# Substitutions in a minibinder against V-type ATP synthase subunit H

The target was V-type ATP synthase subunit H from Poribacteria bacterium.

Target sequence: MVNESIDKIKKVEEEVKDLLKKAQNDADRIIREARERSAKIIEDARKQASEESKAINKDAELEAEKEIALLREKNQAEIDSLRSIAESNIPKAASFIIGRIIG

Starting binder: MSKKEKKEEKNKKIAEAYEMAAEVFEEEAEELEEKIKNTDDPEEIKILKEALEIVYDFMDENLEMAAEALS

Backbone model:
Amino acid sequence: MVNESIDKIKKVEEEVKDLLKKAQNDADRIIREARERSAKIIEDARKQASEESKAINKDAELEAEKEIALLREKNQAEIDSLRSIAESNIPKAASFIIGRIIG
Amino acid sequence: MSKKEKKEEKNKKIAEAYEMAAEVFEEEAEELEEKIKNTDDPEEIKILKEALEIVYDFMDENLEMAAEALS
């Protein structure tokens, strides 16, 4: 009778101990999962920002290349125009001599 | 948008990400607070309160990082 009461108390104590251990494990899991979720959010944002920075730099490079190409075309057209004007101002005899040399 | 404006938008998005991360911890803090409210065992309450403190520390850290991203 007394021994049965002691055994019941010990069983209840062990059951409580197991429940508290489970509570600690659940608390640890909650913290770990929250950290994993938040780290994923930060990681994804950093990746997106890095990809956007690379795209911005590439677009700026392409824009600069287009502007350089347009300036090169403008300069070439200006050179061609100046050459045409200079050729029209050369006396006819000089034009004949230049044509014979190139010939 | 200018290059300066695009950098500021990037920093704002990083700050928003840290704020979202802080919200994850705030949600878990609310869950832990509800568990504490519904629990009568003093030792279980102690375990949950210790976890709650850790979660609030992480929340505060992410809010600090959000502020840093904007500075």

All structures and binding outcomes here were predicted computationally, and none was measured.

Step 1. The starting binder received glutamate in place of Ala21, leucine in place of Phe25 and lysine in place of Glu44. The predicted outcome was a large loss of affinity. Ala21 had rested against target Ser38 and Ile42, Phe25 against target Ala34, Arg35 and Ser38, and Glu44 against target Ala23. The variant had no reliable bound structure, and no single substitution could be blamed. The starting binder remained the current lead.

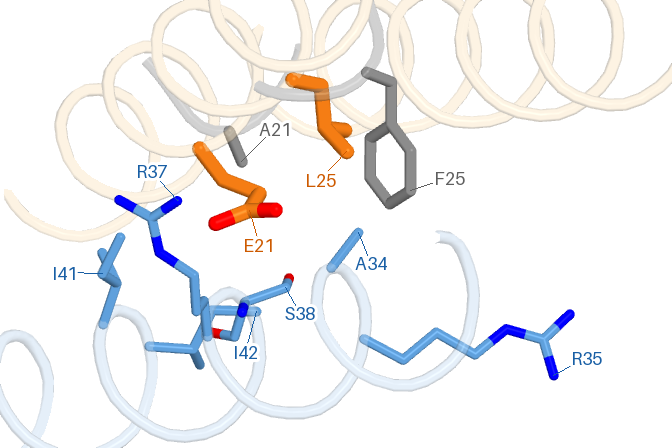
Glutamate in place of Ala21 and leucine in place of Phe25 near target Ala34, Arg35, Ser38 and Ile42, with old side chains gray, new ones orange and target residues blue. Only one of the repeated predictions is pictured each time, with dashes for its possible hydrogen bonds; some don't hold up in repeat predictions, and the text doesn't count them.

Step 2. Glutamine in place of both Lys13 and Glu28, with methionine in place of Ile47, was computed as negative for binding against the current lead. Lys13 had only grazed the target, Glu28 had met target Ile30 and Ala34 and paired with Arg37, and Ile47 had lain against target Leu20 and Gln24. The new complex was too uncertain to show which change mattered.

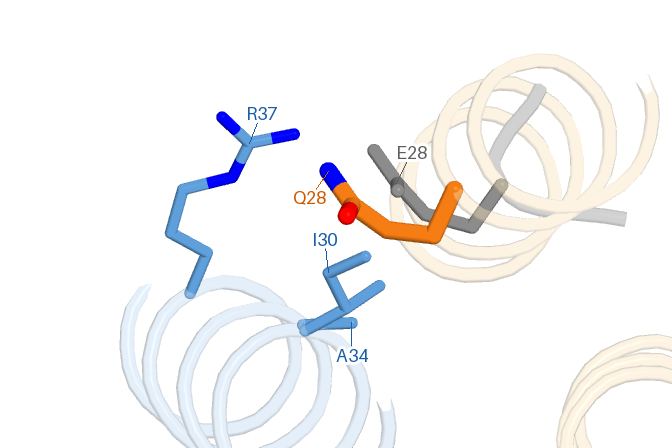
Glutamine in place of Glu28, beside target Ile30, Ala34 and Arg37.

Step 3. Glutamine in place of Phe25, aspartate in place of Leu32 and valine in place of Glu43 were expected to weaken the complex greatly. Phe25 had covered target Ala34, Arg35 and Ser38, while Leu32 and Glu43 had touched target Ile30 and Leu20, respectively. No dependable binding mode emerged. Making two hydrophobic contact residues polar was a plausible cause, though neither change was isolated.

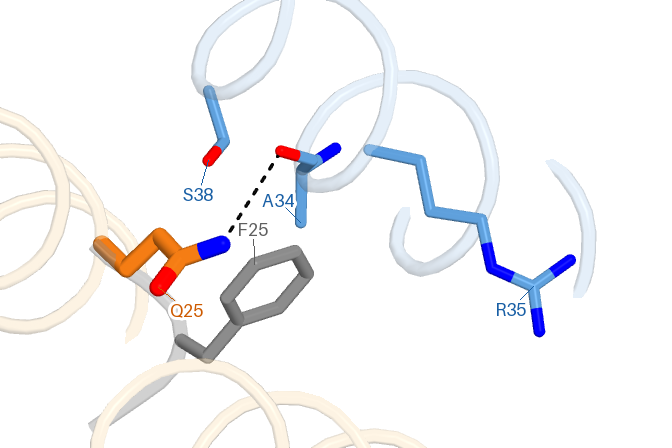
Glutamine in place of Phe25, beside target Ala34, Arg35 and Ser38.

Step 4. Per the model, tyrosine in place of Ala21 probably impaired recognition of the target severely. The alanine methyl group, on the binder's first helix, had fitted against target Ser38 and Ile42, and the variant could not be placed with confidence. This lone substitution suggested that the helices lay too close there to admit an aromatic ring.

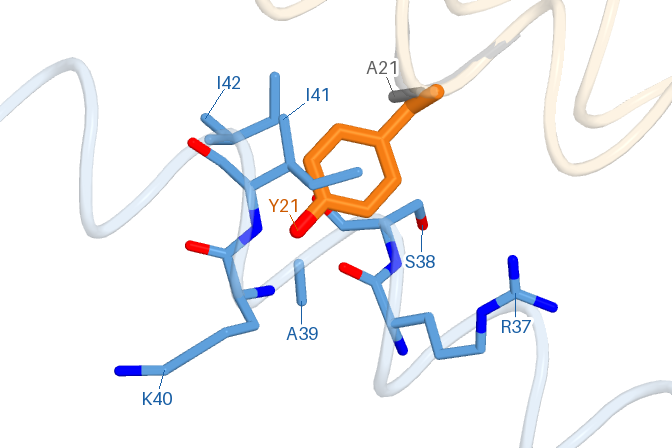
Tyrosine in place of Ala21, overlaid on the earlier design's pose near target Ser38, Ile41 and Ile42.

Step 5. For histidine in place of Lys10, phenylalanine in place of Tyr18 and valine in place of Ile47, the prediction was a loss of affinity. Lys10 had hydrogen-bonded to target Ser53, and Tyr18 to target Arg46 while leaning on Ile42. Phenylalanine lacked the hydroxyl for that bond, and valine offered less reach toward target Leu20 and Gln24. Without a trustworthy structure, these remained possible explanations only.

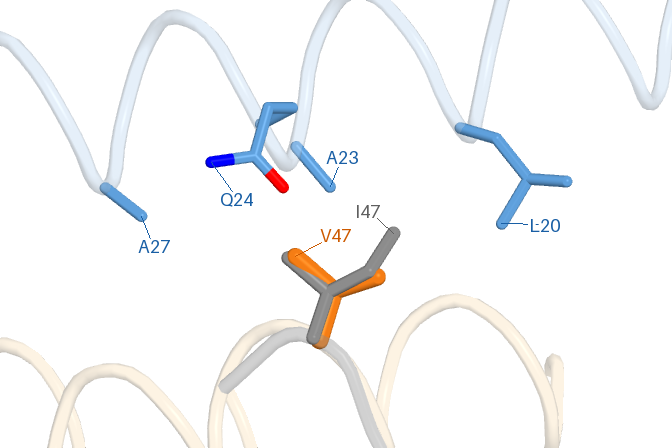
Valine in place of Ile47, beside target Leu20, Ala23, Gln24 and Ala27.

Step 6. Compared with the current lead, aspartate in place of Phe58 was computed as positive for binding. The ring, on the binder's second helix, had lain against target Arg35, and the aspartate formed a salt bridge with that same residue. A complementary charge apparently suited the arginine better than aromatic packing did. This variant became the current lead.

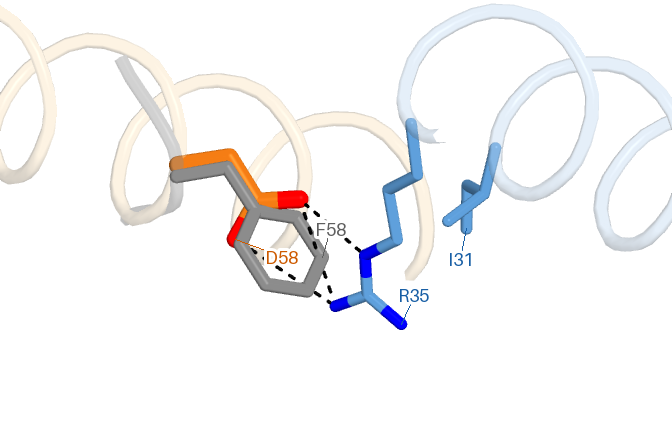
Aspartate in place of Phe58, beside target Ile31 and Arg35.

Step 7. Histidine in place of both Met20 and Ile47, with arginine in place of Val24, was expected to weaken the complex sharply. Met20 had contacted target Ile41, Val24 target Ala34 and Arg37, and Ile47 target Ala23 and Gln24. The variant found no convincing fit. A long, positive side chain facing target Arg37 may have brought crowding and repulsion, although the histidines could also have contributed.

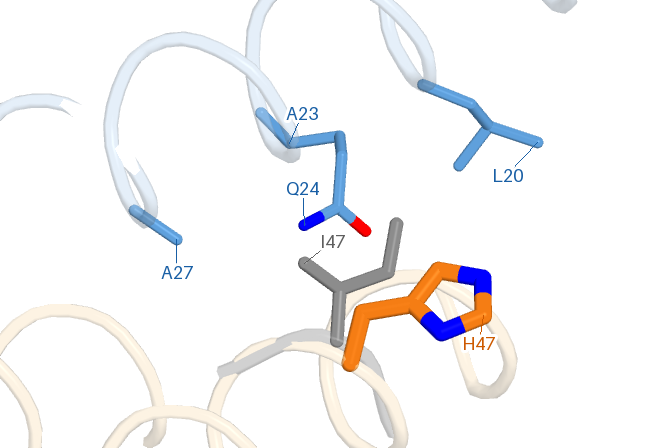
Histidine in place of Ile47, overlaid on the earlier design's pose near target Leu20, Ala23 and Gln24.

Step 8. According to the model, phenylalanine in place of Ala17 and methionine in place of Val24 probably impaired recognition by a wide margin. Ala17 had only brushed target Ile41, Ile42 and Ala45, while Val24 had nestled against target Ala34 and Arg37. Both replacements were larger and may have held the helices apart, but the modelled complex was too unreliable to confirm this.

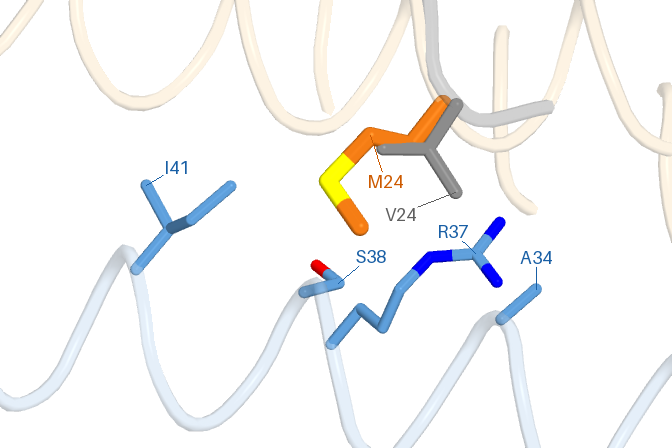
Methionine in place of Val24, beside target Ala34, Arg37, Ser38 and Ile41.

Step 9. Lysine in place of Val24, glutamate in place of Ile47 and isoleucine in place of Asp58 gave a large predicted loss of affinity. Isoleucine could not keep the salt bridge to target Arg35, and charges replaced the nonpolar groups that had met target Ala34 and Arg37, and Ala23 and Gln24. The bound arrangement was unresolved, and any of these changes could have hurt.

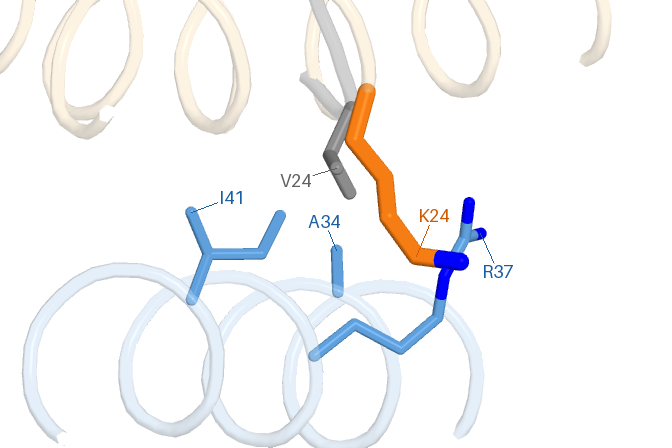
Lysine in place of Val24, overlaid on the earlier design's pose near target Ala34, Arg37 and Ile41.

Step 10. Tyrosine in place of Ala17 was computed as strongly negative for binding relative to the current lead. Where alanine had made little contact, tyrosine pressed against target Ile41 and Ala45 and hydrogen-bonded to Gln48. However, binder Ile14 lost its packing with target Ala45 and Arg46, and binder Tyr18 lost its hydrogen bond to Arg46. The ring seemed to gain its own contacts by wedging its neighbours away.

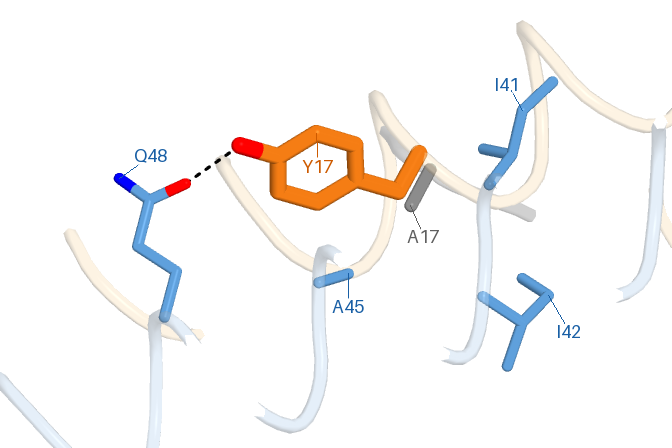
Tyrosine in place of Ala17, beside target Ile41, Ile42, Ala45 and Gln48.

Step 11. Glutamate in place of Met20 and arginine in place of Glu28 were expected to strengthen the complex. Glu20 kept the contact with target Ile41, and Arg28 kept that with target Ile30, but the salt bridge from binder position 28 to target Arg37 disappeared. The contacts therefore did not explain the gain. Both substitutions were carried forward in the current lead.

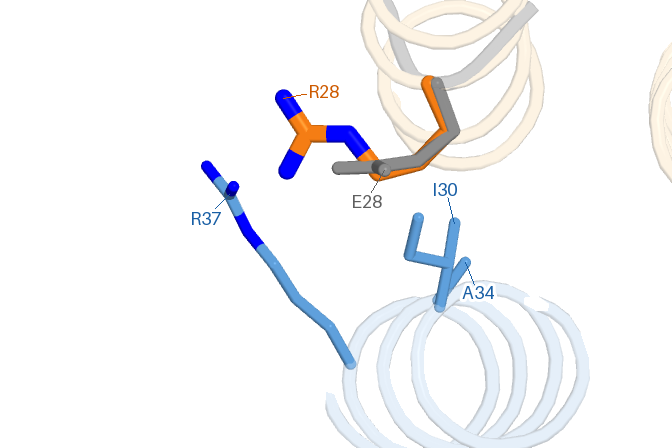
Arginine in place of Glu28, beside target Ile30, Ala34 and Arg37.

Step 12. Per the model, glutamate in place of Ile54 probably left recognition intact. The glutamate still lay against target Ile31 and added a salt bridge to target Arg35, while binder Ile47 lost touch with target Ala23. Since binder Asp58 already paired with that arginine, a second acid may have had little to add. The current lead kept Ile54.

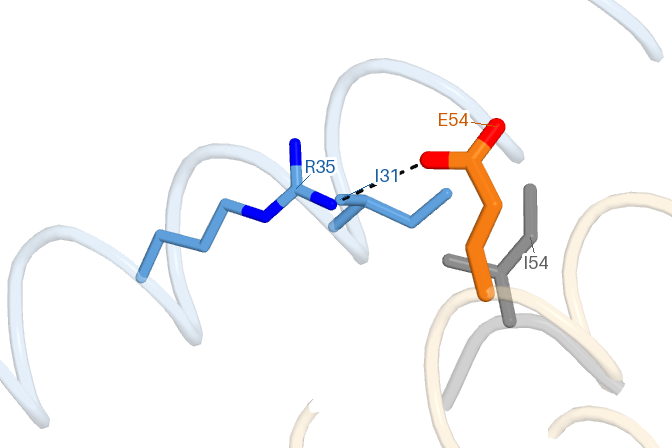
Glutamate in place of Ile54, beside target Ile31 and Arg35.

Step 13. With phenylalanine in place of Lys7, valine in place of Lys10 and alanine in place of Arg28, the predicted outcome was a gain of affinity. Lys7 had made no lasting contact, whereas Phe7 covered target Ser53 and Ile56. Val10 traded the hydrogen bond to target Ser53 for packing against Ala49, and Ala28 only skimmed target Ile30, which Arg28 had contacted. Elsewhere, binder Lys3 gained a hydrogen bond to target Asn57, binder Ile14 reached target Ala49, and binder Glu31 formed a salt bridge with target Arg29. Added nonpolar coverage may have helped, but no substitution was tested alone. All three entered the current lead.

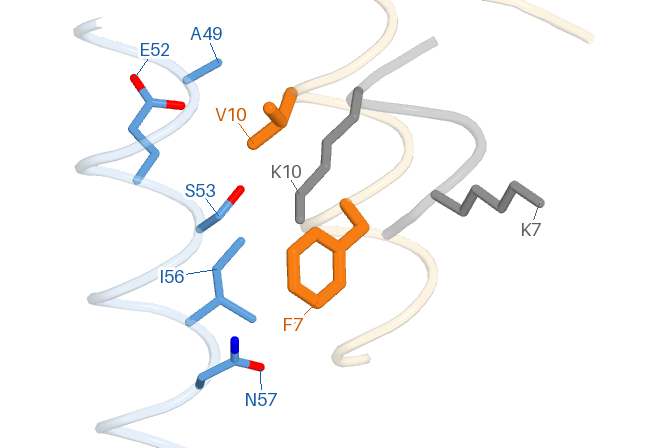
Valine in place of Lys10 and phenylalanine in place of Lys7, beside target Ala49, Ser53 and Ile56.

Step 14. Against the current lead, arginine in place of Glu20, alanine in place of Lys35 and tyrosine in place of Asn62 were computed as flat for binding. Arg20 still met target Ile41. Removing Lys35 gave up a salt bridge to target Asp26 and packing with Ile30, but also took a positive charge away from target Lys22 and Arg29. Tyr62, replacing a marginal contact, lay against target Ser38 and Ile42 and hydrogen-bonded to the serine. Binder Leu32 took over from Ala51 at target Ala27, and binder Asp41 left target Leu19. Gains and losses may have cancelled, and nothing was retained.

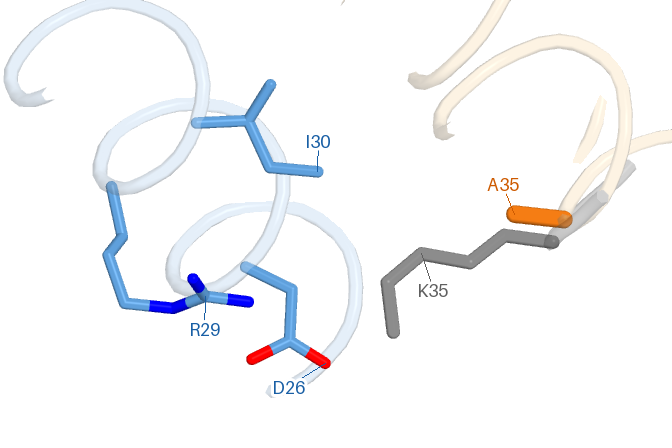
Alanine in place of Lys35, beside target Asp26, Arg29 and Ile30.

Step 15. Histidine in place of Lys6 and leucine in place of Val10 were expected to leave the strength of the complex about unchanged. His6 preserved the contact with target Ile56, while Leu10 touched target Glu52, Ser53 and Ile56 instead of Ala49. Binder Lys35 also no longer sat close to target Lys22. One packing arrangement seemed as good as the other, and the current lead stood.

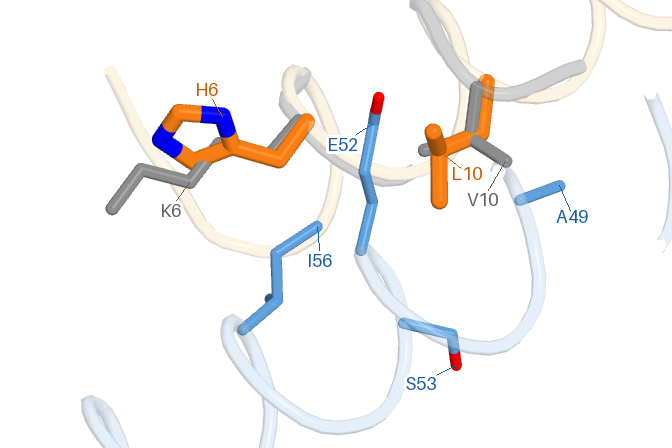
Leucine in place of Val10 and histidine in place of Lys6, beside target Ala49, Glu52, Ser53 and Ile56.

Step 16. In the model, glycine in place of Leu48 and valine in place of Met65 probably left recognition much as it was. Leu48 had scarcely reached target Ala23, and neither Met65 nor the replacements made steady contact, which likely explained the tolerance. Binder Leu32 again replaced Ala51 at target Ala27, binder Asp41 left target Leu19, and binder Lys35 was no longer near target Lys22. Neither substitution was kept.

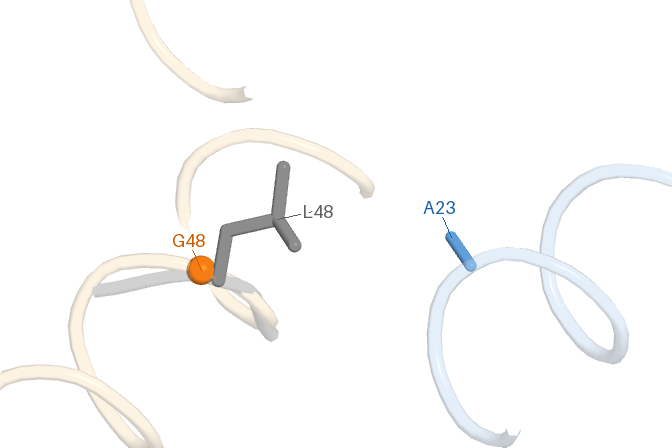
Glycine in place of Leu48, beside target Ala23.

The best design came from step 13 and was predicted to bind far better than the start. It carried Phe7, Val10, Glu20, Ala28 and Asp58.

Final binder: MSKKEKFEEVNKKIAEAYEEAAEVFEEAAEELEEKIKNTDDPEEIKILKEALEIVYDDMDENLEMAAEALS

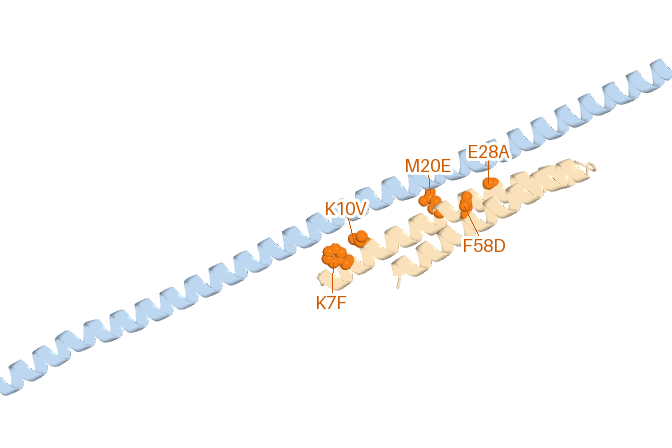
The final complex, with the target pale blue, the binder pale orange and side chains that differ from the start as orange spheres.

The predictions favored a close fit along the binder's first helix. Small side chains suited Ala17 and Ala21, facing the target from Ser38 to Ala45, and tyrosine alone at either position caused a large predicted loss. Binder Tyr18 supplied a ring and a hydrogen bond, while Val24, Phe25, Leu32 and, on the second helix, Ile47 supplied hydrophobic packing. Every variant that altered these five fared worse, although always alongside other substitutions.

Around that core, the predictions favored an acid at binder position 58 to pair with target Arg35, the only gain traced to one substitution. Nonpolar residues at binder positions 7 and 10, facing target Ala49 to Ile56, were favored in combination with Ala28. Binder position 20 reached target Ile41 with long side chains of either charge, and position 54 accepted isoleucine or glutamate. The changes to avoid were bulk at positions 17 and 21 and, less certainly, long or positive residues at 24 and polar replacements at 25, 32 and 47.